The target, a glutaredoxin-like protein from Spizellomycetales: MRPRLSPTLTLFTKQYCGLCESAKETILRVQQKVPFVLTEVDIEQPANKEWLRKYMFDVPVLHAGDKLVGMHRFTEREVEAWVQSDEISQGNKT

The starting binder, a nanobody of 121 residues: QVQLQESGGGLVQPGGSLRLSCAASGRTVSLDIMSWFRQAPGKEREFVAVARWSRGKTFYADSVQGRFTVSRDDAKNTVYLQMNSLKPEDTAVYYCAIDDPYSPSPPPDYWGQGTQVTVSA

The site centers on the target's helical Arg53 and Lys54 and the loop that follows, Met56 to Asp58. The nanobody surrounds Arg53 with side chains from its framework and from CDR1, CDR2 and CDR3, its binding loops. CDR2 also covers the target's Phe57, while CDR3 runs along the helix. Residues are numbered sequentially along each chain, without an antibody numbering scheme.

All structures and binding outcomes here are computed, and none is measured. Each trial makes its swaps in the baseline, the best nanobody up to that point.

Trial 1 swaps phenylalanine 59 to leucine in CDR2 and serine 103 to glutamate in CDR3. Phe59 rests on the target's Met56, and the backbone of Ser103 hydrogen-bonds to the target's Lys54. The pair is predicted to weaken binding greatly. No reliable complex emerges, so the cause is uncertain, though leucine offers a methionine less surface than an aromatic ring does.

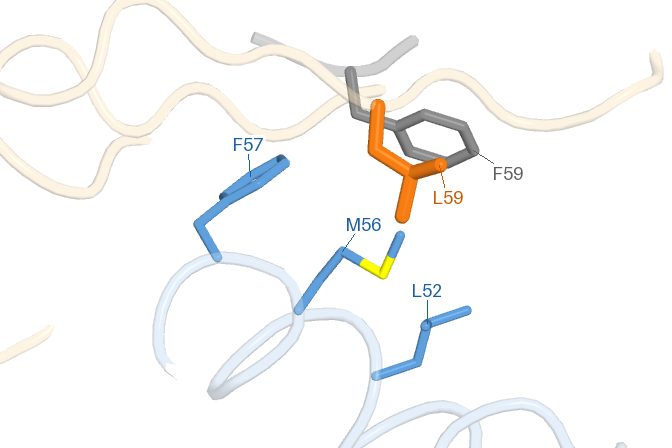
Phenylalanine 59 to leucine near the target's Met56 and Phe57, with the old side chain gray, the new one orange and target residues blue. Only one of the repeated predictions is pictured each time, with dashes for its possible hydrogen bonds; the description keeps to bonds found in a majority of the models.

Trial 2 changes proline 106 to phenylalanine and proline 108 to lysine, both in CDR3. Pro106 lies against the target's Glu50 and Trp51 and makes a backbone hydrogen bond to its Arg53, which Pro108 also touches. The variant ranks far lower and cannot be placed with confidence. Losing both prolines may loosen the loop, and lysine may bring a repelling charge close to that arginine.

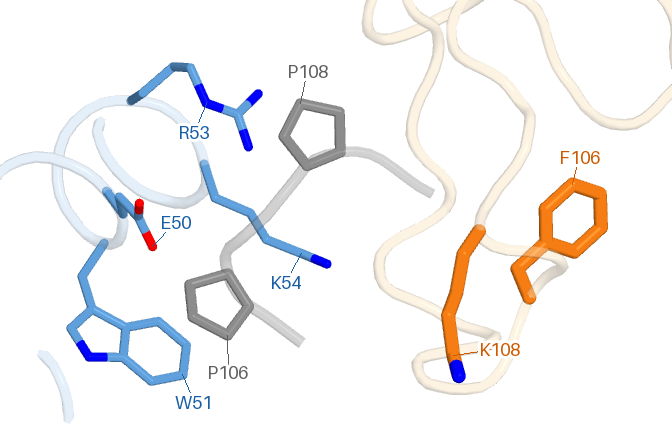
Proline 106 to phenylalanine and proline 108 to lysine, overlaid on the baseline by the target's Glu50, Trp51 and Arg53.

In trial 3, the swaps are arginine 52 to isoleucine in CDR2 and proline 104 to serine in CDR3. Arg52 leans on the target's Phe57 and forms a salt bridge with its Asp58, while Pro104 touches its Asp66. This is computed to be very unfavorable, with no dependable binding geometry. Isoleucine cannot form the salt bridge, although a more flexible CDR3 could also contribute.

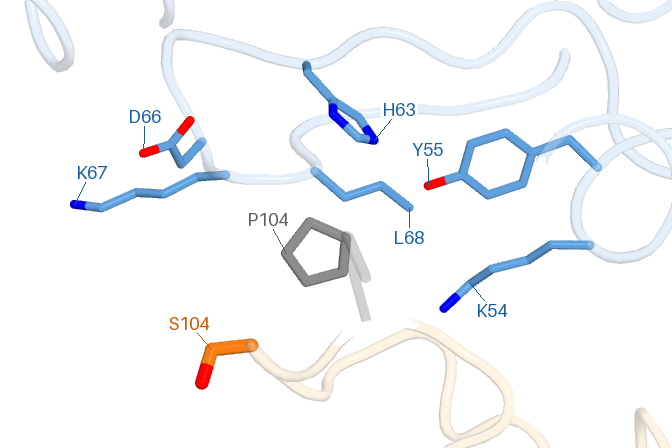
Proline 104 to serine, overlaid on the baseline near the target's His63, Asp66 and Leu68.

Trial 4 takes isoleucine 33 to leucine in CDR1 and serine 103 to lysine in CDR3. Both old residues meet the target's Lys54, Ile33 by packing and Ser103 through a backbone hydrogen bond. The design is more likely to bind, by the model, and becomes the baseline with both swaps. Leu33 keeps the packing, while Lys103 only grazes Lys54. The nanobody's Val50 now reaches the target's Phe57, and its Pro104 reaches the target's Leu68, so the gain may come from a small adjustment in overall fit.

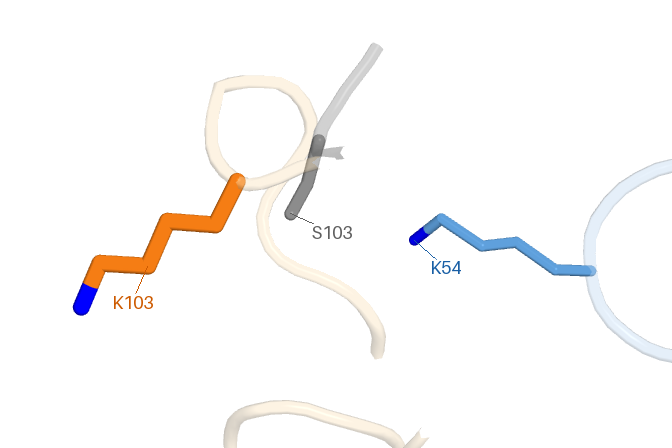
Serine 103 to lysine beside the target's Lys54.

Trial 5 combines phenylalanine 59 to leucine with aspartate 99 to arginine. Phe59 now covers the target's Met56 and Phe57, and Asp99, in CDR3, forms salt bridges with the target's Arg53 and Lys54. The combination is predicted to be strongly deleterious, and its placement is unresolved. Reversing the charge probably turns attraction into repulsion, but Leu59, shared with trial 1, is also suspect.

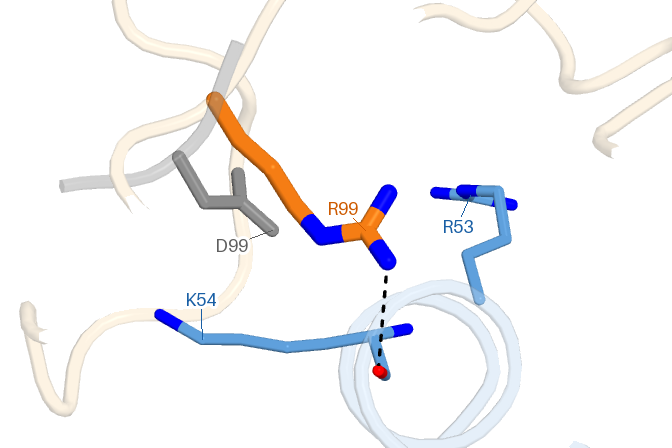
Aspartate 99 to arginine next to the target's Arg53 and Lys54.

Trial 6 works within CDR1, swapping leucine 33 to arginine and serine 35 to leucine. Leu33 sits against the target's Lys54, and Ser35 hydrogen-bonds to its Arg53. The result ranks far below the baseline. Arg33 bonds to the Lys54 backbone and pairs with the target's Asp58, but Leu35 makes no lasting contact, and the nanobody's Val50 loses touch with Arg53. A new salt bridge apparently cannot make up for disturbing that arginine's surroundings.

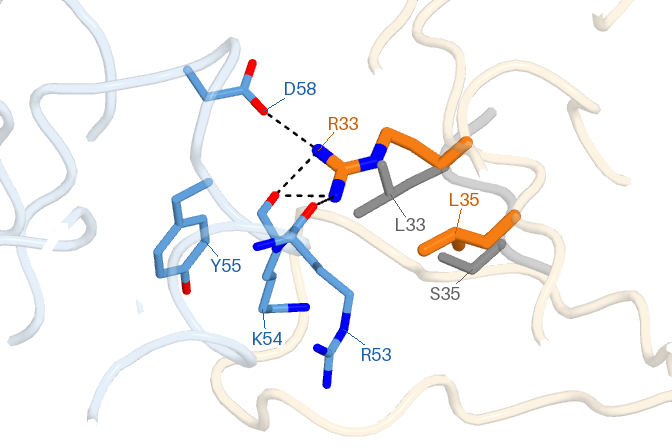
Leucine 33 to arginine and serine 35 to leucine, with the target's Arg53, Lys54 and Asp58.

Trial 7 pairs leucine 33 to valine with proline 106 to tyrosine. Leu33 contacts the target's Lys54, and Pro106 lines its helix at Glu50, Trp51 and Arg53. By the model, this nanobody is much less likely to bind, and no trustworthy arrangement appears. Valine may be too short, or a large ring may fit poorly at position 106, as may be true in trial 2.

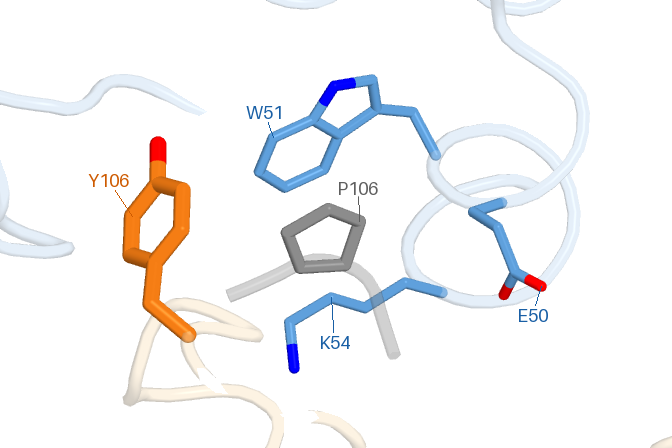
Proline 106 to tyrosine, overlaid on the baseline beside the target's Glu50 and Trp51.

Trial 8 alters neighbors in CDR3, aspartate 99 to histidine and aspartate 100 to glycine. Asp99 pairs with the target's Arg53 and Lys54, whereas Asp100 only brushes Lys54. A large loss of binding is predicted, and the docking is uncertain. Removing both acids plausibly leaves this positive patch without a complementary charge.

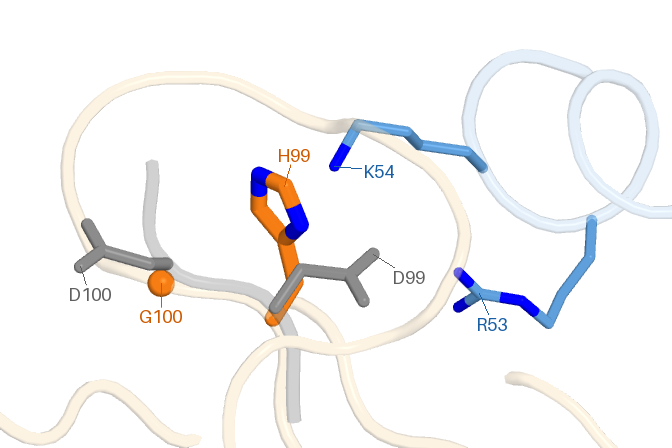
Aspartate 99 to histidine and aspartate 100 to glycine, overlaid on the baseline near the target's Arg53 and Lys54.

For trial 9, the swaps are proline 104 to tyrosine and proline 106 to glycine. Pro104 rests on the target's strand residues His63, Lys67 and Leu68, and Pro106 on its helix. The change is computed to be unfavorable. Tyr104 keeps Lys67 and Leu68 but loses His63. Gly106 retains the backbone bond to the target's Arg53 but, lacking a side chain, gives up Glu50 and Trp51. Reduced packing and a floppier loop are both plausible costs.

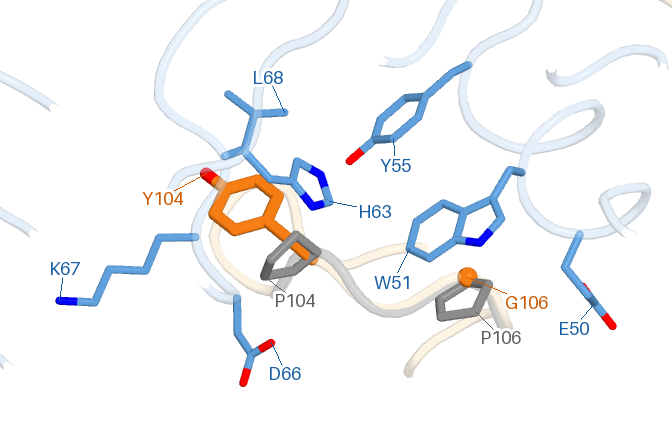
Proline 104 to tyrosine and proline 106 to glycine, with the target's Glu50, Trp51, His63, Lys67 and Leu68.

Trial 10 swaps serine 35 to aspartate and proline 106 to leucine. Both old residues hydrogen-bond to the target's Arg53, and Pro106 also touches its Glu50 and Trp51. The pair is predicted to be highly deleterious. Yet Asp35 forms a salt bridge with Arg53, and Leu106 preserves the proline's contacts, although the nanobody's Leu33 slips off the target's Lys54. These contacts do not explain so large a drop. Burying a charge or losing proline's rigidity might.

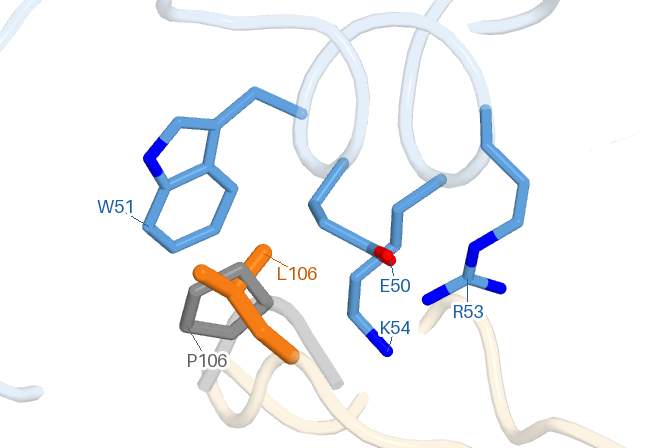
Proline 106 to leucine by the target's Glu50, Trp51 and Arg53.

Trial 11 changes proline 101 to isoleucine and proline 107 to glutamate in CDR3. Pro101 has no consistent contact, and Pro107 only skims the target's Glu50 and Arg53. Together they are predicted to strengthen binding, and both enter the baseline. Ile101 settles against the target's Lys54, Tyr55 and Met71, while Glu107 stays marginal. The added hydrophobic packing is the likeliest reason, apparently outweighing the nanobody's loss of its Asp99 bridge to the target's Lys54 and its Pro104 contact with the target's Leu68.

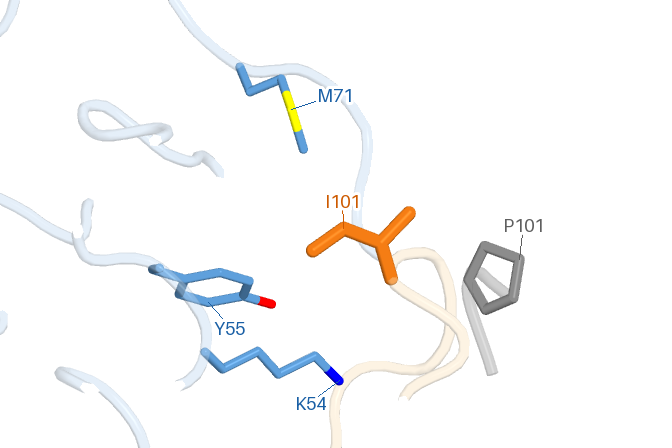
Proline 101 to isoleucine among the target's Lys54, Tyr55 and Met71.

In trial 12, the swaps are arginine 55 to lysine in CDR2 and proline 108 to aspartate in CDR3. Arg55 hydrogen-bonds to the target's His72 and Phe57 backbone and forms a salt bridge with its Asp58. Pro108 lies on the target's Arg53. The variant ranks much lower, with no credible bound structure. Lysine keeps the charge but probably cannot match arginine's spread of hydrogen bonds, and the lost proline may matter too.

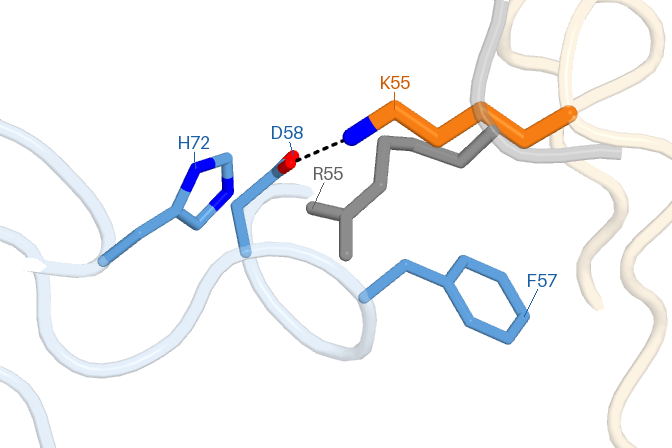
Arginine 55 to lysine near the target's Phe57, Asp58 and His72.

Trial 13 takes arginine 52 to serine and isoleucine 101 to phenylalanine. Arg52 engages the target's Phe57 and Asp58, and Ile101 its Lys54, Tyr55 and Met71. This design is less likely to bind, by the model. Ser52 still touches Phe57, which the nanobody's Leu33 now also reaches, but the salt bridge is gone. Phe101 retains only Met71, suggesting that a flat ring fits less well than a branched chain. Either loss could be responsible.

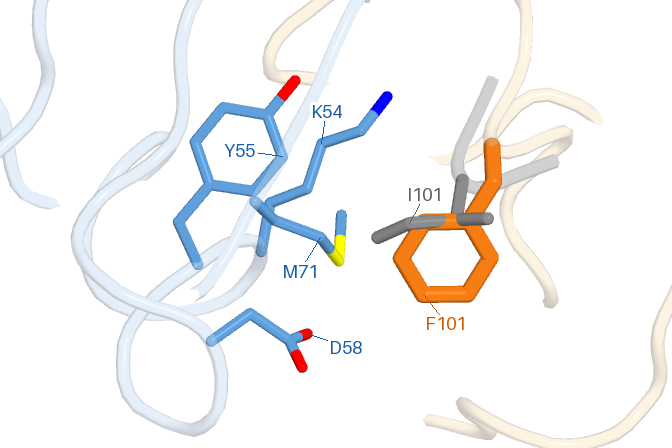
Isoleucine 101 to phenylalanine with the target's Lys54, Tyr55 and Met71.

Trial 14 combines serine 35 to glycine with proline 104 to isoleucine. Ser35 hydrogen-bonds to the target's Arg53, and Pro104 now touches its Asp66. The outcome is computed to be strongly unfavorable, and the model settles on no clear complex. Glycine lacks the bonding hydroxyl, while isoleucine may change the loop's shape.

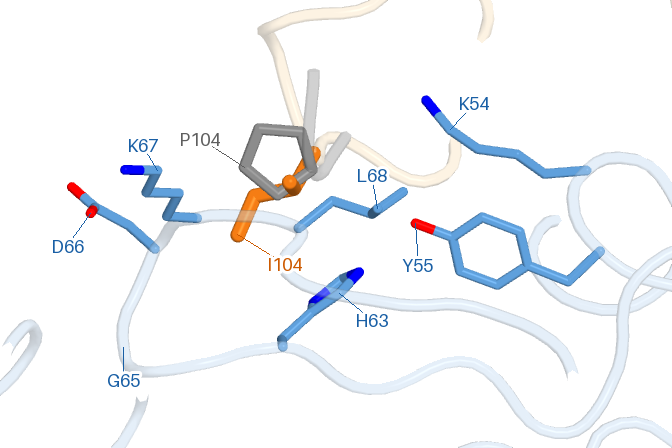
Proline 104 to isoleucine near the target's His63, Asp66 and Leu68.

Trial 15 swaps leucine 31 to phenylalanine in CDR1 and tyrosine 102 to leucine in CDR3. Leu31 has no regular partner, and Tyr102 now only grazes the target's Leu68. The pair is predicted to be about neutral, so the baseline stays. Each new residue is as uninvolved as the old one, which probably explains the tolerance.

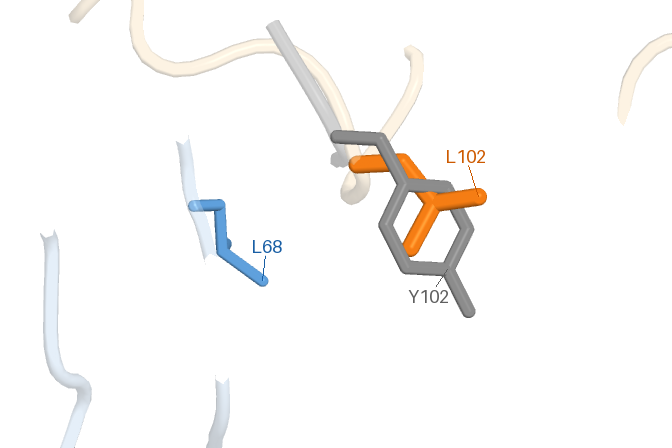
Tyrosine 102 to leucine beside the target's Leu68.

Trial 16 joins leucine 31 to phenylalanine with serine 105 to lysine in CDR3. Leu31 makes no stable contact, and the Ser105 backbone hydrogen-bonds to the target's Lys54. This is predicted to be beneficial, and both swaps are carried forward. Phe31 still has no steady partner and Lys105 keeps the backbone bond, so the contacts leave the gain unexplained. Comparison with trial 15 points toward Lys105, though neither swap is tested alone.

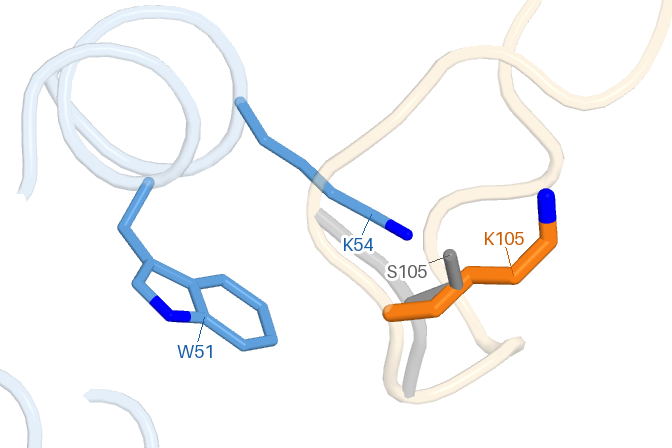
Serine 105 to lysine near the target's Trp51 and Lys54.

Trial 17 changes arginine 52 to leucine and threonine 58 to phenylalanine in CDR2. Arg52 contacts the target's Phe57 and Asp58, while Thr58 only brushes Phe57. The swaps are predicted to weaken binding. Leu52 keeps the packing without the salt bridge, and the new Phe58 remains peripheral. The nanobody's Asp99 regains the target's Lys54, but its Asp100 loses a backbone bond there and its Arg55 stops packing on the target's His72. As in trials 3 and 13, the missing charge at position 52 is a likely cause.

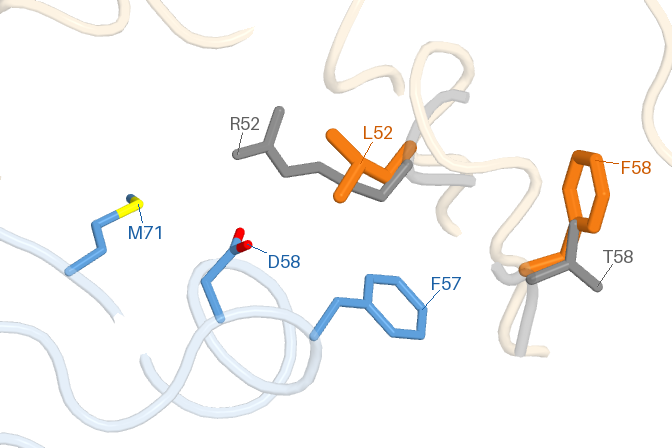
Arginine 52 to leucine and threonine 58 to phenylalanine, with the target's Phe57 and Asp58.

The best design is the one from trial 16, which ranks far higher than the start and has a confidently modeled interface. It carries Phe31, Leu33, Ile101, Lys103, Lys105 and Glu107.

Its sequence is: QVQLQESGGGLVQPGGSLRLSCAASGRTVSFDLMSWFRQAPGKEREFVAVARWSRGKTFYADSVQGRFTVSRDDAKNTVYLQMNSLKPEDTAVYYCAIDDIYKPKPEPDYWGQGTQVTVSA

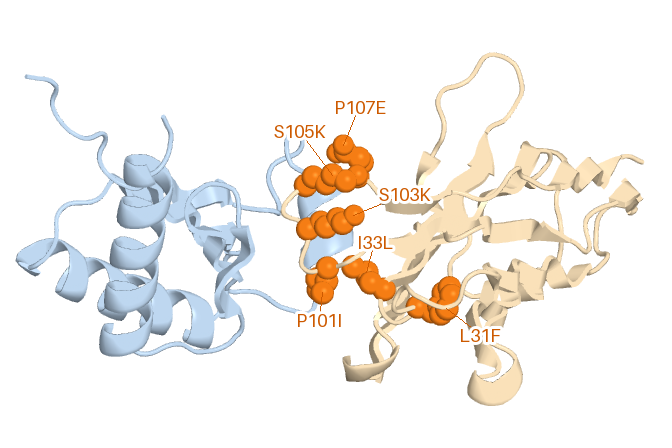
The whole final complex, with the target pale blue, the nanobody pale orange and side chains that differ from the start as orange spheres.

Because the swaps come in pairs, preferences at single positions remain inferences. Around the target's Arg53, the predictions favor a small hydroxyl at nanobody position 35 and an acid at 99, with packing from Phe37, Phe47, Val50 and Pro108. The target's Lys54 is met by leucine at 33 and by backbone hydrogen bonds from 100, 103 and 105. On the target's loop, the model favors arginines at 52 and 55 to pair with Asp58, and phenylalanine at 59 over Met56 and Phe57.

In CDR3, a branched hydrophobic side chain at 101 appears to suit the target's Tyr55 and Met71, and the predictions favor keeping the contacting prolines at 104, 106 and 108. Loosely engaged positions such as 31, 102 and 107 look more tolerant, although Glu107 ends up near the like charge of the target's Glu50. The predictions argue against removing the charged partners of the target's Arg53 and Asp58, replacing the nanobody's Ser35, or assuming that a new salt bridge will make up for disturbed packing.